# Reading a minibinder interface on sigma-70 region 4

The binder covered a largely helical surface of sigma-70 region 4, where lysines and arginines surround a patch of aromatic side chains. It was a 77-residue minibinder, and it met this surface with its third and fourth helices. Every structure and binding outcome here is a prediction, with no measured affinity behind it.

Target sequence: MDQNEKEEKRKAWVRFRVMDVLRNHDQEARVIESQIAAERAALAEDLKEILESAFPSSQLSDAGVRVQSSPDPDARMVNMVTRTEKRRNTADRRIGALERQAQQIEDVLSAILDMDSQSKCVLLALYYPFRSYKEAAGFLHMAKATIYRQRKTALDSLFSTMYKSDSFR

Starting binder: SGKFLEQAGEKWAAQLRASGDNPSYQKYAKQIEAAIKKKDFKAIENLMLDVAEETEDDEFSATIMELVEKADFLDVN

Structure prediction before any mutation:
């Protein structure tokens, strides 16, 4: 894929992602928070299982029956460390991706708040929270067509700003 | 592309003509049809926005605004 084609695909992705944020930011933020909590809980449970499989002495039997384990204590330790590191790395990648998505949501709002007053008011009225043009028109005391035209200009500026931001790279 | 806005304009011109004998709607329908013939996509957009502002039918107005937004987003040229 040549450089121009990569840039056009990235611009299209940025426009799509920004619009998705504007339409869904409240719900997406809650889902991200829940997904991070769920991944952390799953990590903790998986680490517990890895440790229990490596050190079965916590599963002593009244009859003295040997708990089946690896015959080599050094191999059990290396296996436990390797599995623990792999599981932590997987969790870190998943949480990192979710945190980047949350950062994108925060950065879109920050960029809107830094805009000129007219652009800021129009985008906040339409998307924070998401409103119909009728509702935004009532809130801003502006014609729906005027809001639409000012939204177009504001979004072009927002897309350009997000294209340059670290969280959208 | 301009084709999506052209198709939307044709549909709405037909809908305005079908909405009864409102002279304002008949006028808008004729203007939209003329703009389509000229491939004047800015004029189509502006006329559809004018209809959305003038109509008292809130659902119709919301539908127009949604389609104008979609047409603009899809038009990368």
């Amino acid at each position: 894929m040549d450089q121009n084609e990569k840039e056009e695909k990235r611009k299209a992705w940025v426009r799509f992602r920004v619009m998705d944020v504007l339409r869904n930011h409240d719900q997406e933020a809650r889902v991200i928070e829940s997904q991070i909590a769920a991944e952390r809980a799953a990590l903790a449970e998986d680490l517990k299982e890895i440790l229990e499989s490596a050190f079965p002495s916590s599963q002593l039997s009244d009859a003295g029956v040997r708990v089946q384990s690896s015959p080599d204590p050094d191999a059990r330790m290396v296996n436990m460390v390797t599995r623990t590191e792999k599981r932590r790395n997987t969790a870190d990648r998943r949480i990192g991706a979710l945190e980047r998505q949350a950062q994108q949501i925060e950065d879109v709002l920050s960029a809107i708040l830094d805009m000129d007053s007219q652009s800021k008011c129009v985008l906040l009225a339409l998307y924070y929270p998401f409103r119909s043009y009728k509702e935004a028109a009532g809130f801003l005391h502006m014609a729906k067509a005027t809001i639409y035209r000012q939204r177009k200009t504001a979004l072009d500026s927002l897309f350009s700003t997000m294209y340059k931001s670290d969280s959208f790279r | 592309s301009g084709k999506f806005l052209e198709q939307a304009g044709e549909k709405w011109a037909a809908q305005l003509r079908a909405s009864g004998d409102n002279p304002s709607y008949q006028k808008y329908a004729k203007q939209i049809e003329a703009a389509i013939k000229k491939k004047d996509f800015k004029a189509i957009e502006n006329l559809m926005l004018d209809v959305a502002e003038e109509t008292e039918d809130d659902e119709f107005s919301a539908t127009i605004m949604e389609l104008v937004e979609k047409a603009d987003f899809l038009d990368v040229n």

In the starting model, the target's Tyr148 lay against both helices, touching binder residues Glu45, Leu49, Met65, Val68 and Glu69. Acidic binder side chains paired with the basic target residues nearby, while the binder's Phe73 rested on the target's Arg15, Phe16 and Met19.

## 1. V76K

With V76K, the binder was predicted to bind the target better. Val76, at the end of helix 4, had simply leaned on the target's Arg15. The lysine formed a salt bridge with the target's Asp156 and hydrogen-bonded to Arg15 through its backbone. Elsewhere, the binder's Asn77 gained a hydrogen bond to Arg15, and its Glu53 settled against the target's Lys144.

The likely benefit was the pairing with Asp156, an acidic spot on a mostly basic surface. The swap was carried forward.

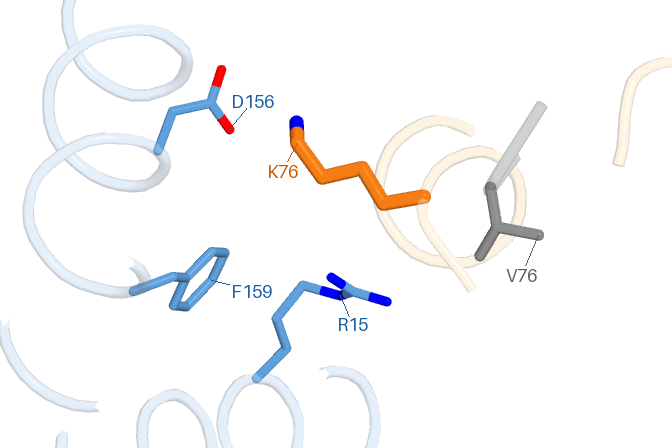
V76K is shown with the old side chain in gray, the new one in orange, and target residues Arg15, Asp156 and Phe159 in blue. Here and below, any dashes link polar atoms that lie close in one sampled model; the description keeps to bonds found in a majority of the models.

## 2. N46L

Adding N46L was expected to make binding far weaker. Asn46, on helix 3, had hydrogen-bonded to the target's Arg149. Leucine is similar in size but offers a guanidinium group no acceptor, which may explain the loss. The variant could not be placed reliably on the target, so there were no new contacts to read, and Asn46 stayed.

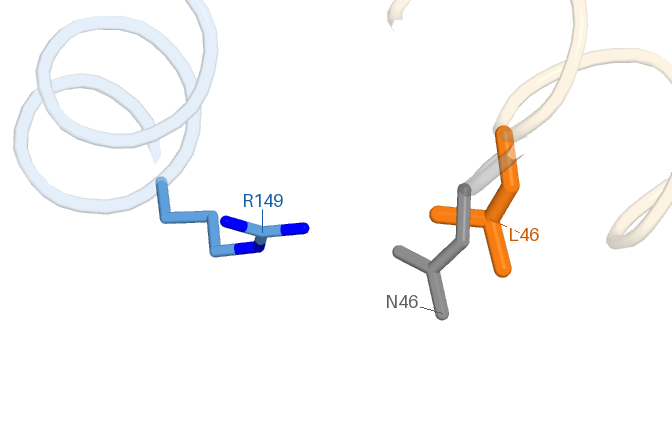
N46L is shown beside the target's Arg149.

## 3. D58W/S61E

D58W/S61E came out far behind the best design so far in the predictions. On helix 4, Asp58 had formed a salt bridge with the target's Lys134, and Ser61 had hydrogen-bonded to the target's Lys144. Tryptophan removed a charge and added bulk, while glutamate, although complementary to lysine, may have been too long for the serine's place. No dependable complex emerged, and either swap could have been responsible. Neither was kept.

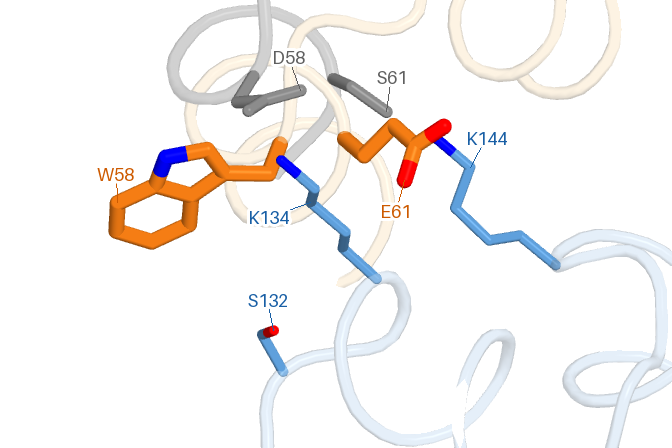
D58W/S61E is laid onto the earlier design's pose, with target residues Ser132, Lys134 and Lys144.

## 4. S61P

Taken alone, S61P was predicted to bind much less tightly than the best design so far. Proline lacks the hydroxyl that had reached the target's Lys144, and it also lacks the backbone amide hydrogen a helix normally uses. The binding geometry became uncertain, perhaps through both the lost bond and a distortion of helix 4. Serine was retained.

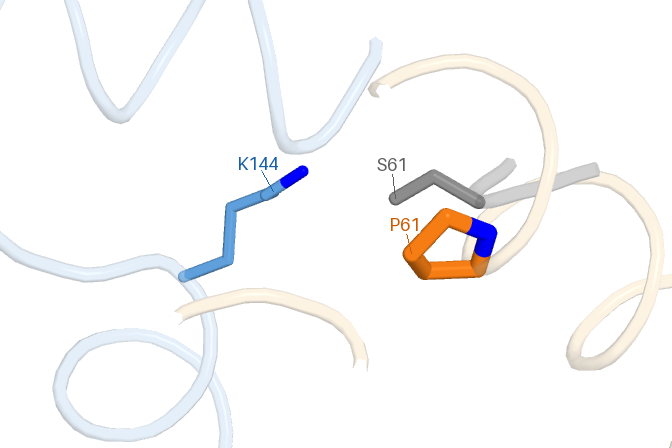
S61P is superimposed on the earlier pose, next to the target's Lys144.

## 5. M65E/E69Y

M65E/E69Y severely undermined the modelled interaction. Both positions sit on helix 4, at the center of the interface. Met65 had lain against the target's Tyr133, Lys144 and Tyr148. Glu69 had touched both tyrosines, hydrogen-bonded to Tyr133 and formed salt bridges with the target's Arg23 and Arg151.

The variant had no well-defined placement and was dropped. Plausibly it suffered from putting a charge against aromatic rings while removing one from beside the arginines.

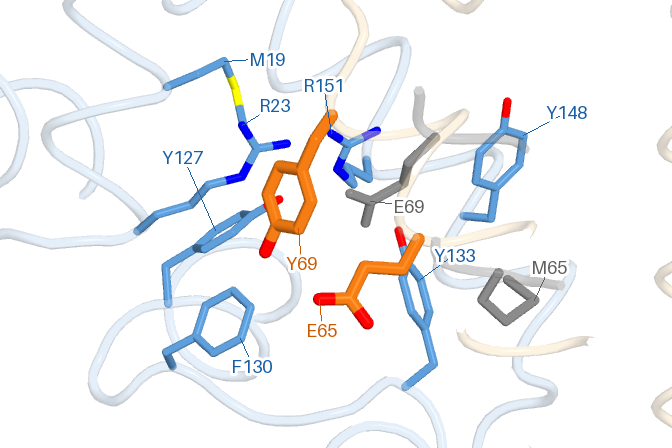
M65E/E69Y is overlaid on the earlier pose, among target residues including Arg23, Tyr133, Tyr148 and Arg151.

## 6. N46Q/E53Q

With N46Q/E53Q, the binder was predicted to bind far worse. On helix 3, Asn46 had bonded to the target's Arg149, while Glu53 had touched the target's Ala143 and Lys144 and hydrogen-bonded to the Lys144 backbone. The swaps look mild, one lengthening an amide and the other neutralizing a carboxylate, but hydrogen bonds are sensitive to both reach and charge. Without a trustworthy complex, the contacts could not say which mattered, and both were discarded.

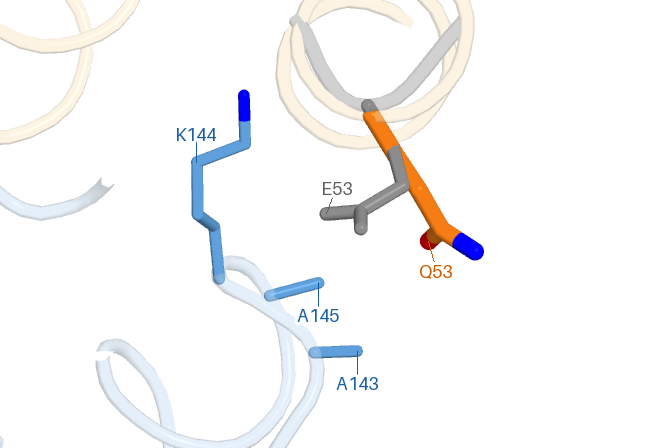
E53Q is placed on the earlier pose, beside target residues Ala143, Lys144 and Ala145.

## 7. A52W/N77D

Adding A52W/N77D was expected to weaken binding greatly. Ala52, on helix 3, had hydrogen-bonded through its backbone to the target's Lys144, an approach that may leave no room for an indole ring. The terminal Asn77 had bonded to the target's Arg15, which aspartate could in principle also do. Crowding by tryptophan was thus the more obvious suspect, but the swaps were not separated and the binding mode was unresolved. The pair was set aside.

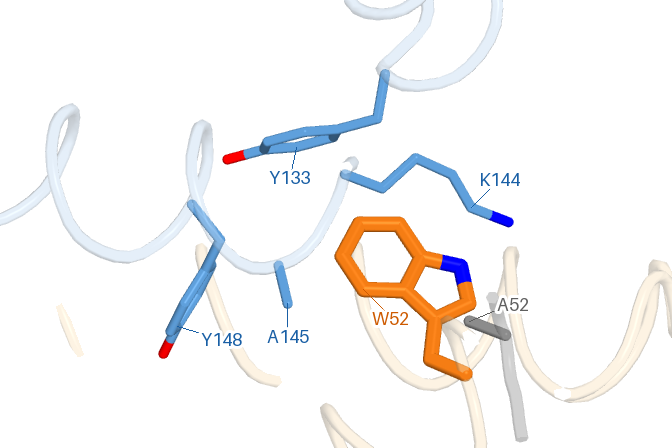
A52W is shown with target residues Tyr133, Lys144, Ala145 and Tyr148.

## 8. M65W/E69L

In the computed ranking, M65W/E69L fell far behind the best design so far. Tryptophan kept position 65 hydrophobic, though it may have been too large for the space by the target's Tyr133 and Tyr148. Leucine could replace neither Glu69's hydrogen bond to Tyr133 nor its salt bridges to the target's arginines. No reliable structure distinguished these explanations, and neither swap went forward.

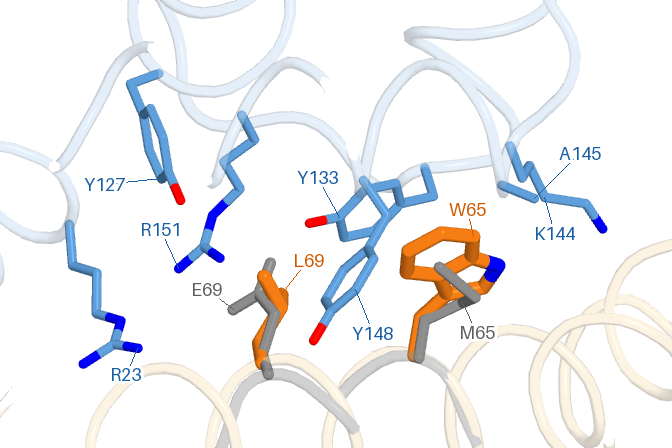
M65W/E69L is laid over the earlier pose, with target residues including Tyr133, Lys144, Tyr148 and Arg151.

## 9. M65I/E69T

The M65I/E69T variant was predicted to hold the target much less tightly than the best design so far. Both new residues branch at the beta carbon, which helices tolerate less well, and both are shorter than those they replaced. They may have fallen short of the target's tyrosines, and threonine had no charge to offer its Arg151. The binder found no convincing position, and the pair was rejected.

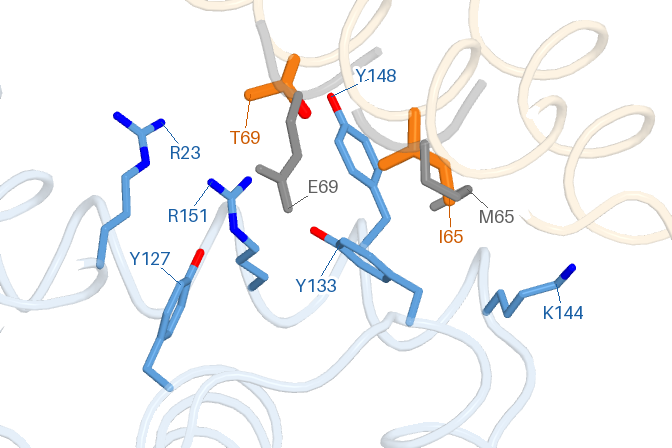
M65I/E69T is shown among target residues including Tyr133, Lys144, Tyr148 and Arg151.

## 10. E45A/E69N

Owing to E45A/E69N, the predicted interaction was badly undermined. Glu45, on helix 3, had rested against the target's Tyr148, hydrogen-bonded to it and paired with the target's Lys152. Alanine could supply neither polar contact, and asparagine at 69 gave up the charge facing the target's Arg151. Losing acids on both helices probably explained the lack of a settled complex, though their shares were unknown. Both glutamates stayed.

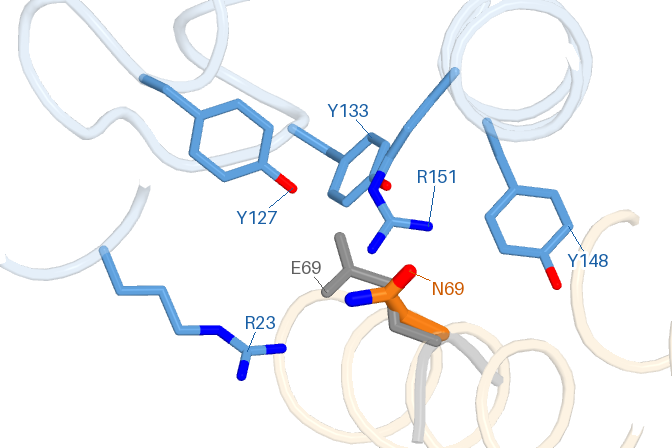
E69N is superimposed on the earlier pose, with target residues Arg23, Tyr127, Tyr133, Tyr148 and Arg151.

## 11. E53Q/E69Q

With E53Q/E69Q, the binder was computed to bind far worse. Glutamine nearly preserves glutamate's shape, so the main change was charge. A neutral amide would accept a weaker hydrogen bond from the target's Lys144 backbone and form no salt bridge with its Arg23 or Arg151. The variant could not be positioned with confidence, suggesting that at least one of these carboxylates was needed. It was not kept.

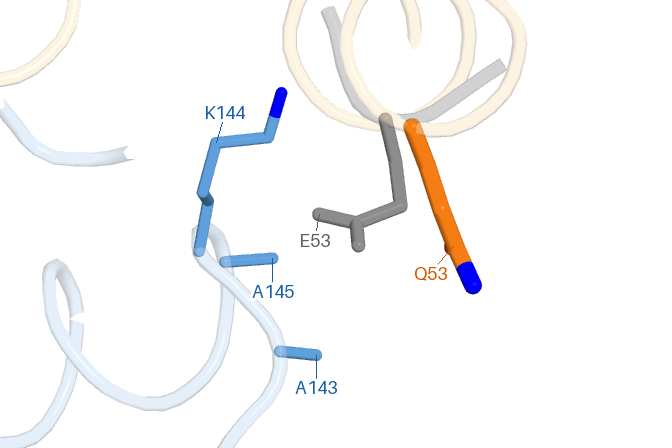
E53Q is overlaid on the earlier pose, near target residues Ala143, Lys144 and Ala145.

## 12. M65F/N77L

Adding M65F/N77L was expected to make binding tighter. Phe65 kept methionine's contacts with the target's Tyr133, Lys144 and Tyr148 and also reached its Ala145. At the binder's tail, Leu77 gave up the hydrogen bond to the target's Arg15 and nestled against its Ala12 and Phe16. The backbone bond from the binder's Lys76 to Arg15 also disappeared.

A flat ring among tyrosines and a leucine on a nonpolar patch apparently outweighed the lost hydrogen bonds, although neither swap could be credited alone. Both joined V76K in the best design so far.

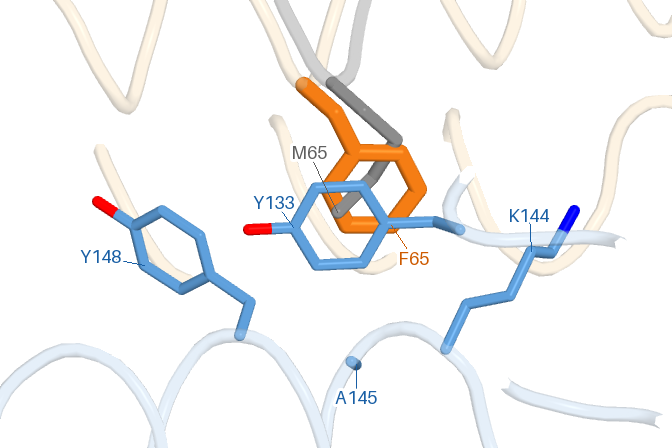
M65F is shown with target residues Tyr133, Lys144, Ala145 and Tyr148.

## 13. E69D

E69D was predicted to come out far behind the best design so far. Glu69 had been lying against the target's Tyr133, Tyr148 and Arg151, with a hydrogen bond to Tyr133 and a salt bridge to Arg151. Aspartate kept the charge but was one methylene shorter, and no credible complex resulted. This single swap suggested that the carboxylate also had to reach far enough from helix 4. Glutamate was retained.

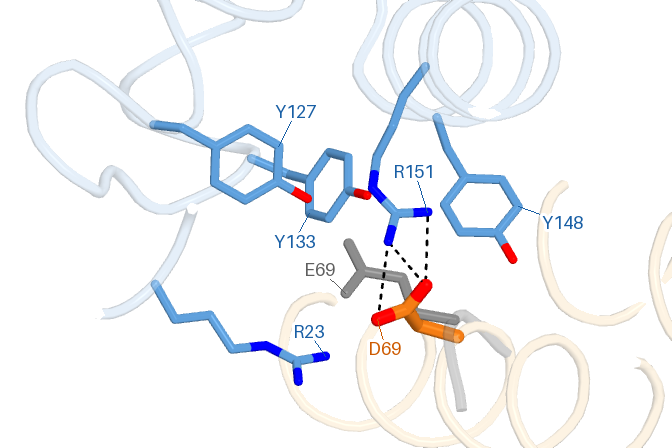
E69D is shown with target residues Arg23, Tyr127, Tyr133, Tyr148 and Arg151.

## 14. E45K

On its own, E45K was expected to bind much less tightly than the best design so far. It replaced the carboxylate that had engaged the target's Tyr148 and Lys152 with a positive charge, and the binder's placement became unreliable. Repulsion from Lys152 was a reasonable explanation: the lysine at binder position 76 faced an acid, whereas this one would face another lysine. The swap was dropped.

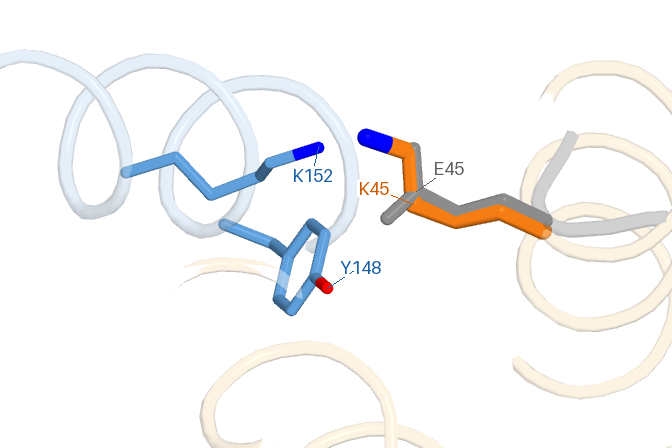
E45K is laid onto the earlier pose, beside target residues Tyr148 and Lys152.

## 15. E45K/E53V

E45K/E53V greatly undermined the computed interaction. Besides reversing the charge near the target's Lys152, it removed Glu53, which by then hydrogen-bonded to the target backbone at Lys144 and Ala145. A valine side chain cannot make such bonds. No clear binding mode emerged, but E45K had already been very costly alone, so the variant said little about valine. Neither swap was adopted.

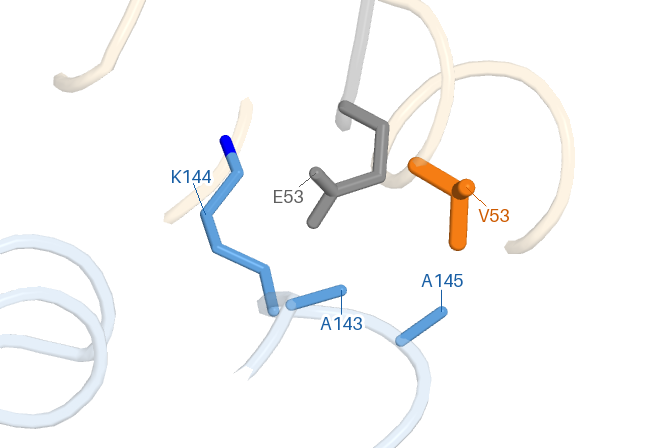
E53V is shown with target residues Ala143, Lys144 and Ala145.

## The final design and what the target wants

The best design overall was variant 12, carrying M65F/V76K/N77L. It had a confidently modelled interface and was predicted to bind far better than the start.

Final binder: SGKFLEQAGEKWAAQLRASGDNPSYQKYAKQIEAAIKKKDFKAIENLMLDVAEETEDDEFSATIFELVEKADFLDKL

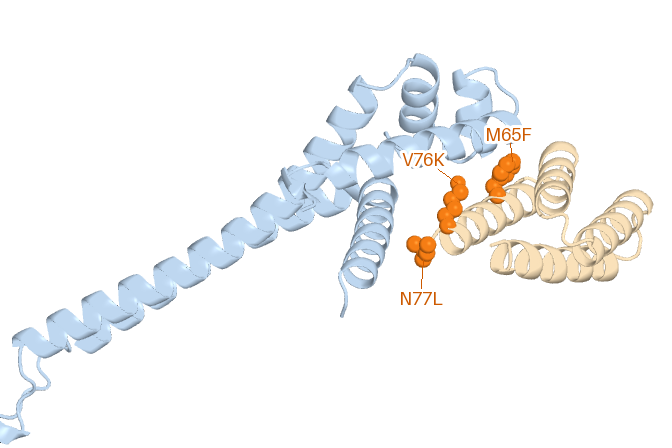
The final complex is shown with the target in pale blue, the binder in pale orange, and the side chains changed by M65F/V76K/N77L as orange spheres.

The predictions favored a hydrophobic center ringed by well-placed acids. On the binder, Leu49, Phe65 and Val68 covered the target's Tyr148. Glu45 paired with the target's Lys152, and Glu69, apparently needing its full length, reached the target's Tyr133 and Arg151. Binder residues Asp58 and Asp72 met the target's Lys134 and Lys152, and Glu53 bound its backbone, though none of these acids was varied alone. Small polar side chains suited binder positions 46 and 61, opposite the target's Arg149 and Lys144.

At the binder's C-terminus, the models favored nonpolar Phe73 and Leu77 around the target's Phe16, with Lys76 beside its Asp156. They disfavored a positive charge at 45, leucine at 46, proline at 61 and a shorter acid at 69. Combinations that removed interface acids or brought tryptophan into close contacts were also predicted to bind poorly.